# Side-chain substitutions in a minibinder against a Spo0A homolog

The target was a stage 0 sporulation protein A homolog from Eubacteriales, possibly a single domain of it: MALIIITDDEPMNLRMTEFLLCKNGYDNIIKARSGEECLSFAPEADLILMDVMMPSMDGLQTFHRLRETGLDTPVVFLTSSEDEETLTEIEATGSDMVSKPFSPEELIASVRKALGEE

The starting design was an 82-residue minibinder: MARSRSFRRLLARLRREARRGDDKYLLELIDLVEELLRLLKRRMARRGGHDPERRRRIRKFLEQWRRFIRFLIEELEEELEQ

Predicted complex (target, then binder):
Amino acid sequence: MALIIITDDEPMNLRMTEFLLCKNGYDNIIKARSGEECLSFAPEADLILMDVMMPSMDGLQTFHRLRETGLDTPVVFLTSSEDEETLTEIEATGSDMVSKPFSPEELIASVRKALGEE
Amino acid sequence: MARSRSFRRLLARLRREARRGDDKYLLELIDLVEELLRLLKRRMARRGGHDPERRRRIRKFLEQWRRFIRFLIEELEEELEQ
Repeated sequence: MALIIITDDEPMNLRMTEFLLCKNGYDNIIKARSGEECLSFAPEADLILMDVMMPSMDGLQTFHRLRETGLDTPVVFLTSSEDEETLTEIEATGSDMVSKPFSPEELIASVRKALGEE
Repeated sequence: MARSRSFRRLLARLRREARRGDDKYLLELIDLVEELLRLLKRRMARRGGHDPERRRRIRKFLEQWRRFIRFLIEELEEELEQ
């Protein structure tokens, strides 16, 4: 079973994302409330869902730290449509993104793609 | 918020029914919706939600998650029609 980290500083966002993933058969989940927490769990993960806007270390900083350590774990960014400049930076990483507001179907499709299950 | 209290009473009924049927999905859905209600209540601690910053944060949260929240509400509405 794939191990998925979901990273978001807002607990309710983690709860909602976890609920959707579990409903769709992804029940091996670690919830990280910061980029630092995400990095500590990253060596074990098959996929990282990464909120972009977080205090202290944002999602893009976390991504770059992840790659600096030599990990090429797939990342899917969760973004706000209000964040145009940030969207351009995410595209530069080559990672997929899902913009909020998203439907359950949109998130799960991105997860399947990132895990190579399509 | 009289509508939210009435909705909470309906959720309590659904929870009892879900426990009788050992419906774990419905129990998790009810838990999530109740947590959402608690979050909204804390964000509206002042009567009428007169703190502009608090209202702005609630609006932003709801806009970012509106499609998922709609999905949750639709799931619950189906159960309430029984």

The site on the target combined a largely hydrophobic helical surface (M12, M16, F19, L20 and P104) with polar helical residues (N13, R15 and K23). Loops carrying D9, E10, M53, S80, E82 and K100 to F102 bordered it. At the start, the binder's second helix lay along target M12, R15 and F19, while its third reached M16 and the region from K100 to P104. All structures and binding outcomes described here were computed, and none was measured. Each variant was made from the working design, the best found up to that point, and compared with it.

## 1. F61N

Upon the substitution F61N, the complex was predicted to form far more readily. In the binder's third helix, F61 had rested against target M12 and M16, whereas asparagine only grazed N13 and K100. Binder R57 gained a salt bridge to target D9 and a contact with M53, and binder K60 reached S80. Removing the bulky ring may have let this part of the helix settle against the target's loops. F61N entered the working design.

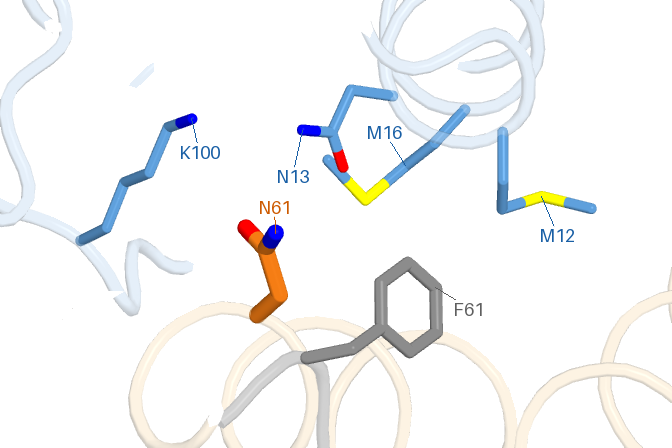
F61N near target M12, N13, M16 and K100, with the old side chain in gray, the new one in orange and target residues in blue. Each close-up shows one of several predicted models, with close polar atoms joined by dashes; the discussion ignores those that don't recur across predictions.

## 2. W65Q

Edited by W65Q, the binder was expected to bind much less strongly. W65, in the third helix, had lain against target E10 and M12 and hydrogen-bonded to N13, while glutamine touched only M16. Tryptophan offers a broad ring and a hydrogen-bond donor in one rigid group, which a flexible amide probably could not replace. W65 was retained.

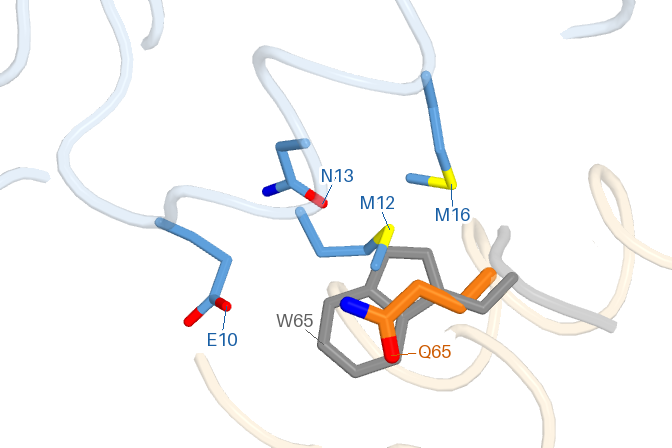
W65Q with target E10, M12, N13 and M16.

## 3. Q64W

Q64W left the binder about equally potent in the prediction. Q64, in the third helix, had contacted target M16, P101 and F102 and hydrogen-bonded to the F102 backbone. Tryptophan kept the packing and extended it to N13 and K100, but lacked the hydrogen bond. The gain and the loss may have cancelled, and glutamine stayed.

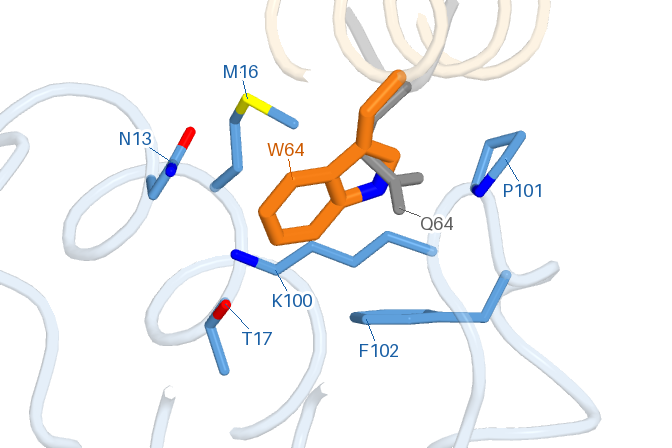
Q64W among target N13, M16, T17, K100, P101 and F102.

## 4. Y25K and D31W

When introduced together into the second helix, Y25K and D31W greatly impaired predicted binding. Y25 had leaned on target F19 and hydrogen-bonded to K23, but lysine found no lasting partner. W31 lay against target R15, which the aspartate had only brushed, while binder E28 lost its salt bridge to R15 and its contact with F19. Either substitution could have been responsible, and neither was kept.

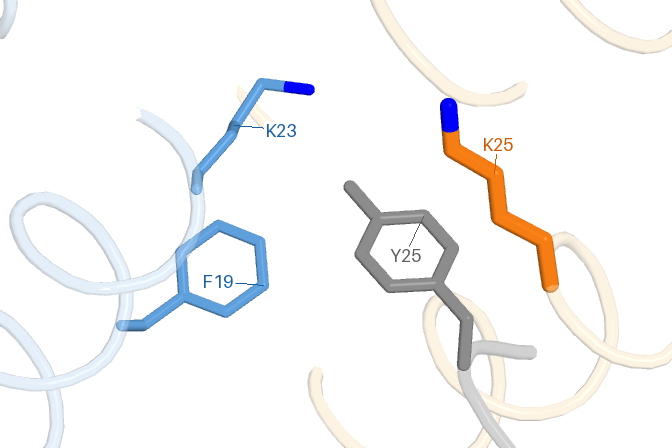
Y25K with target F19 and K23.

## 5. L32E

With L32E, the predicted affinity rose. L32, in the second helix, had touched target R15 and F19. Glutamate stayed against R15 and formed a salt bridge with it, as binder E28 lost its own. The binder also repositioned, bringing its L29 against R15 and its V33 against M12 and M16. Glutamate plausibly suited this spot because it could both lie along the arginine and pair with its charge. L32E joined F61N in the working design.

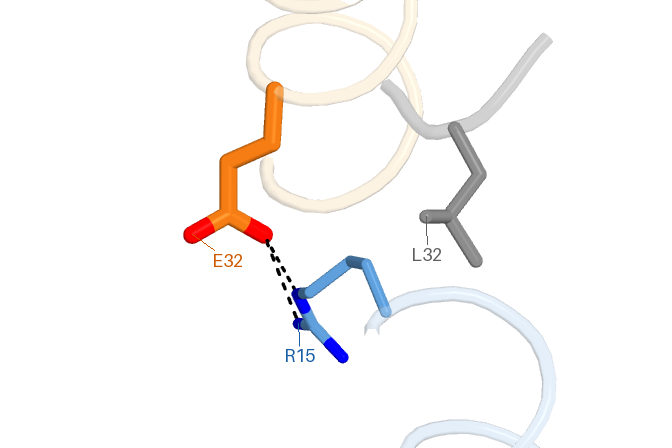
L32E beside target R15, with the old binder superimposed on the new pose.

## 6. F71W

Were the binder to take on F71W, the predicted result would be essentially no change in binding. Both rings at this third-helix position rested on target P104. The larger one found no additional partner, which may explain the lack of benefit, and F71 remained.

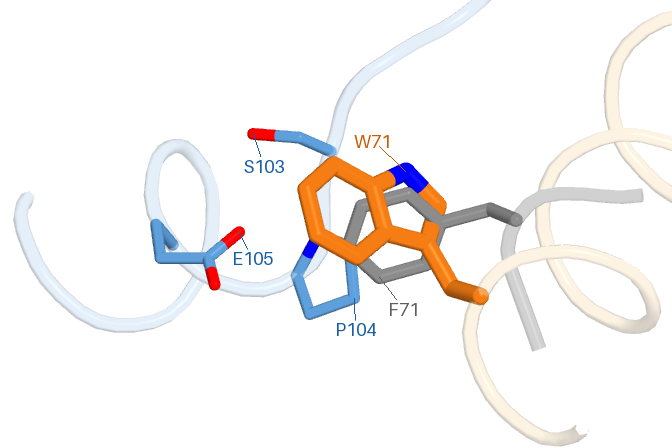
F71W near target S103, P104 and E105.

## 7. K60R

Upon K60R, the modelled complex formed about as readily as before. In the third helix, K60 had only skimmed target S80, whereas arginine lay against it and formed a salt bridge with E82. Ion pairs near solvent often yield little, because both partners must give up water, and that may have applied here. K60R was not adopted.

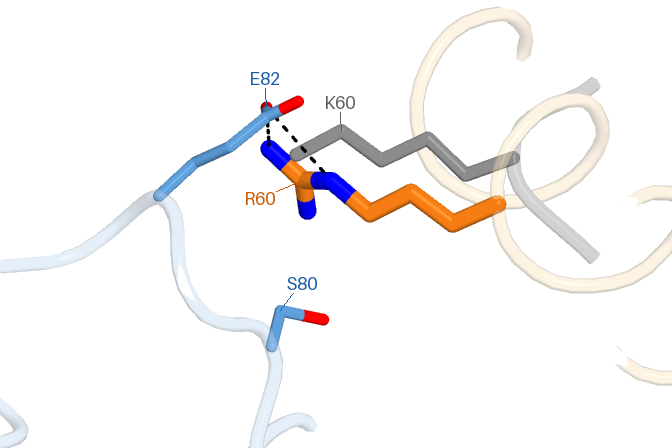
K60R with target S80 and E82.

## 8. W65V and R67I

Edited by W65V and R67I in its third helix, the binder was predicted to bind far less strongly. Valine kept only target M16, losing the tryptophan's contacts with E10 and M12 and its hydrogen bond to N13. Isoleucine touched P101 as arginine had, but the binder changed position and its L36 left target P11 and R15. The result agreed with W65Q, although the two substitutions could not be separated. Both were discarded.

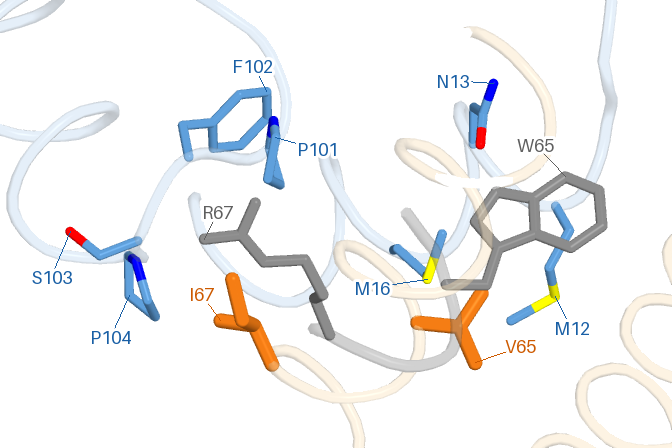
W65V and R67I with target M12, N13, M16 and P101 to P104.

## 9. Y25F and R57Q

Together, Y25F and R57Q rendered the binder far less potent in the prediction. In the second helix, phenylalanine preserved the tyrosine's contact with target F19. In the third, glutamine exchanged the salt bridge to target D9 for a contact with M53, and binder V33 came away from M16. The lost charge pair was a possible cause, but this double variant could not establish that. The working design was unchanged.

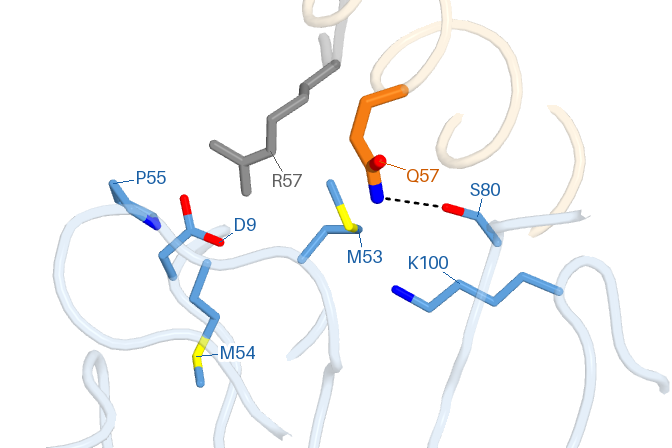
R57Q with target D9, M53, M54, P55, S80 and K100.

## 10. R57M

When introduced alone, R57M had no appreciable effect on predicted binding. Methionine also gave up the salt bridge to target D9 and lay against M53, while binder L72 gained a contact with K23. The bridge was therefore dispensable, and its loss alone was unlikely to explain the preceding variant. A flexible, nonpolar chain may have compensated better than an amide beside the target's methionine. R57 was kept.

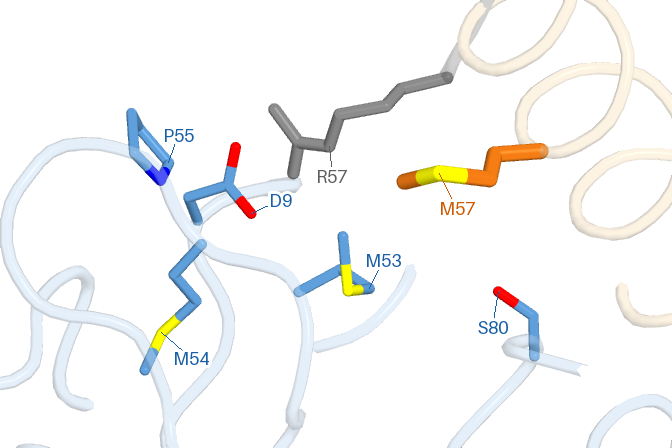
R57M with target D9, M53, M54, P55 and S80.

## 11. L37A and R43I

With L37A and R43I in the second helix, the predicted affinity fell. Alanine lost the leucine's faint contact with target M12. Isoleucine could not reproduce the arginine's salt bridge to target E10 and only brushed E10 and M12. The binder moved, and its Y25, L29 and V33 left F19, R15 and M12, respectively. Loss of the charge pair or of leucine's bulk could have contributed, and the variant was set aside.

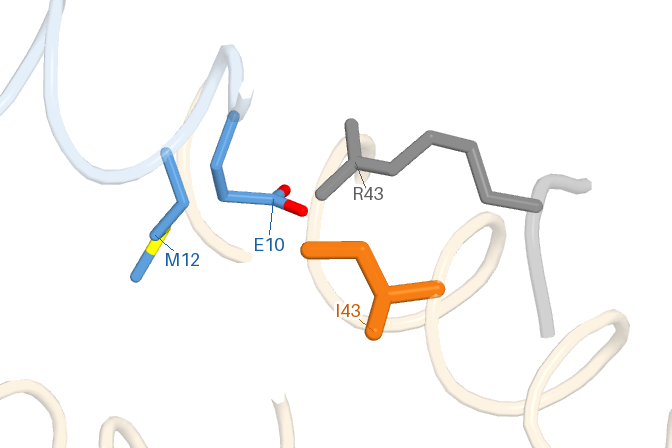
R43I near target E10 and M12, with the old binder superimposed on the new pose.

## 12. R57Y

Were R57Y adopted, a large loss of binding would be expected. In place of the salt bridge to target D9, tyrosine made only glancing contacts with D8 to E10, N13, M53 and S80. Binder V33 and L36 also lost contacts with the target's helical surface. Since methionine had been tolerated, the likelier problem was a rigid ring that fitted poorly among these residues. Arginine stayed.

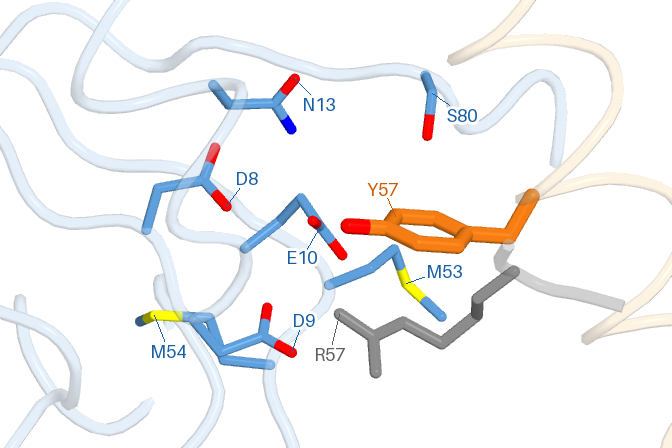
R57Y among target D8, D9, E10, N13, M53, M54 and S80.

## 13. L29R

Upon L29R, the complex was predicted to form far less readily. L29, in the second helix, had lain against target R15 and F19. Arginine lost both contacts and placed its positive charge near target K23, and binder E32 lost its salt bridge to R15. Charge repulsion probably compounded the loss of the leucine's fit. L29 was retained.

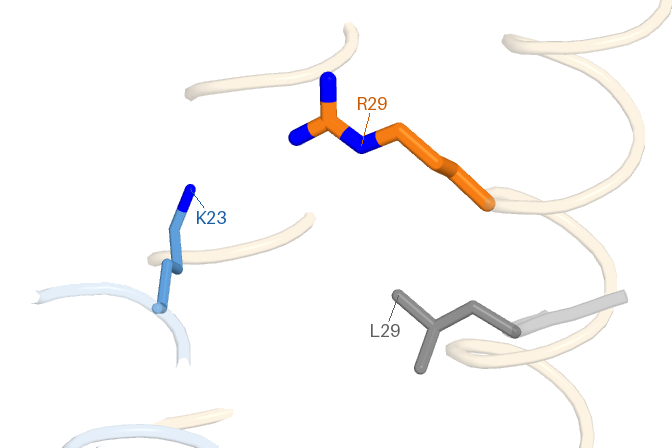
L29R near target K23, with the old binder superimposed on the new pose.

## 14. R67D

Edited by R67D, the binder was expected to bind much less strongly. Aspartate still touched target P101 from the third helix, although neighbouring binder Q64 lost its contact with that proline. So small a change in contacts did not explain the size of the effect. A short, negative side chain may have been unsuitable near target E106, which had paired with R67 in the starting design. R67D was rejected.

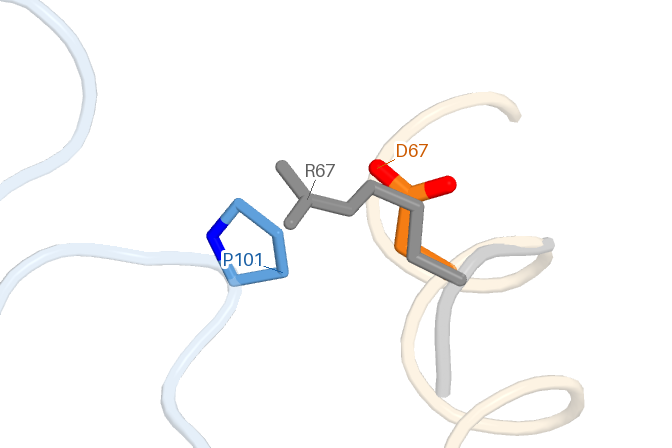
R67D beside target P101.

## 15. R67V

R67V rendered the binder less potent in the prediction, though by a smaller margin than aspartate had. Valine also kept the contact with target P101, while binder V33 left M16 and L36 left R15. Because a neutral replacement also fell short, arginine's reach or positive charge probably mattered, although valine's poor fit to helices offered another explanation. R67 remained.

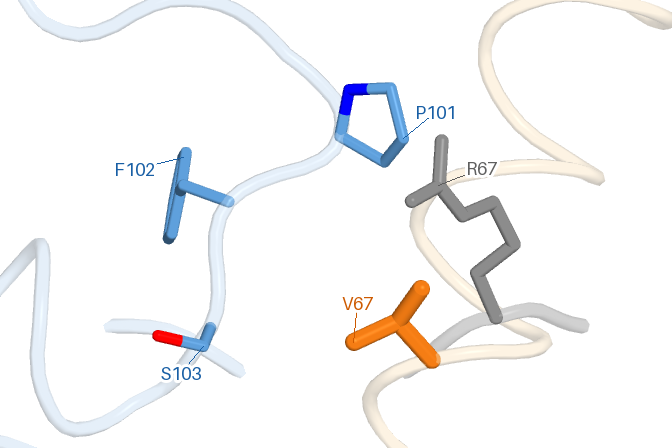
R67V with target P101, F102 and S103.

## 16. F71G

When introduced into the binder, F71G left predicted binding about the same. Glycine abandoned the contact with target P104, and the interface rearranged elsewhere. Binder R57 traded D9 for M53, N61 met N13, and W65 lost E10 and M12. Taken with F71W, this suggested that the ring at position 71 contributed little, or that other contacts could make up for it. The substitution was not carried forward.

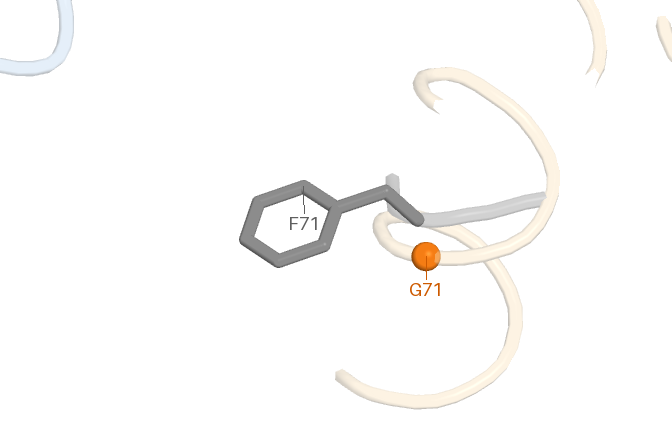
F71G, with the old binder superimposed on the new pose and no target residue near enough to be drawn.

## 17. L29I and W65F

With L29I and W65F, the predicted affinity fell sharply. Isoleucine kept target F19 but lost R15. Phenylalanine kept M12 and M16 but lost E10 and, having no donor, the hydrogen bond to N13. The binder also sat differently on the target. The result was consistent with a need for tryptophan's size and donor, but L29I may have shared the responsibility. Neither was kept.

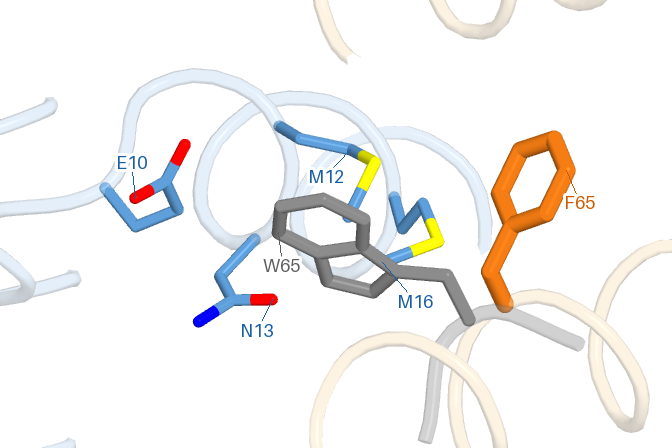
W65F with target E10, M12, N13 and M16.

## 18. L37V and L40F

Were the binder to take on L37V and L40F, the predicted result would be an improvement in binding. Before and after substitution, these second-helix positions only grazed the target, 37 at M12 and 40 at E10. The gains lay in the third helix, where binder E63 reached P101, Q64 reached M16 and F68 reached M12, while V33 and W65 left M16. Repacking between the binder's helices may have been responsible, but neither substitution could be credited alone. Both entered the working design.

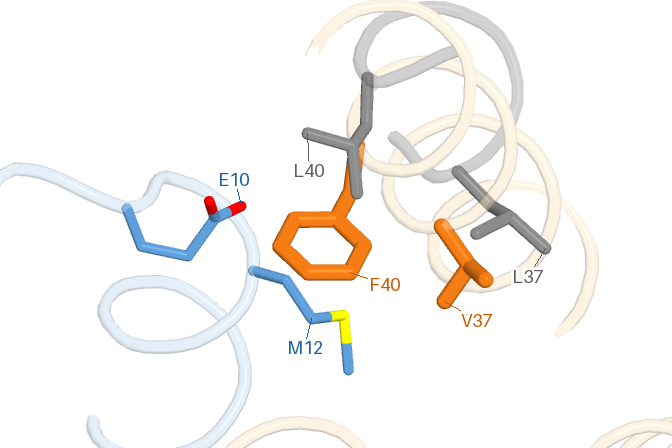
L37V and L40F with target E10 and M12.

## The resulting design and the target's preferences

The best design carried L32E, L37V, L40F and F61N: MARSRSFRRLLARLRREARRGDDKYLLELIDEVEELVRLFKRRMARRGGHDPERRRRIRKNLEQWRRFIRFLIEELEEELEQ

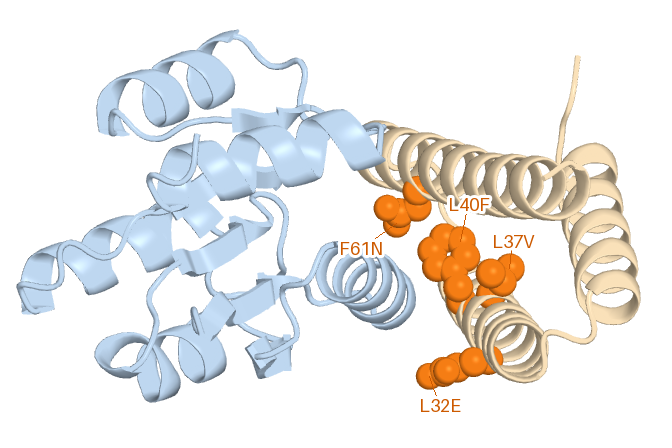
The whole final complex, with the target in pale blue, the binder in pale orange and side chains that differ from the start as orange spheres.

This design was predicted to bind far better than the starting one, and its interface was modelled with confidence. Binder L29, V33, L36, F68 and L72 covered the hydrophobic surface formed by target M12, M16, F19 and L20. Binder N61 and W65 both hydrogen-bonded to target N13, and Q64 and R67 to the backbone of F102 and P101, respectively. Around these, binder E32, R43, R57, K60 and E75 formed salt bridges with target R15, E10, D9, E82 and K23, in that order.

The predictions favored nonpolar cover for the target's helical surface, with polar partners around it. Single substitutions supported a small polar asparagine over phenylalanine at binder position 61, tryptophan at 65, glutamate at 32 facing target R15, leucine at 29 and arginine at 67. Position 57 accepted a long, flexible chain, either arginine or methionine. V37 and F40 were favored as a pair, while the evidence for keeping Y25 and R43 came only from double variants. Extra bulk at 64 or 71 and arginine at 60 brought no predicted gain. The changes to avoid were a smaller side chain at 65, a positive charge at 29 near target K23, tyrosine at 57, and a short residue at 67, especially an acidic one.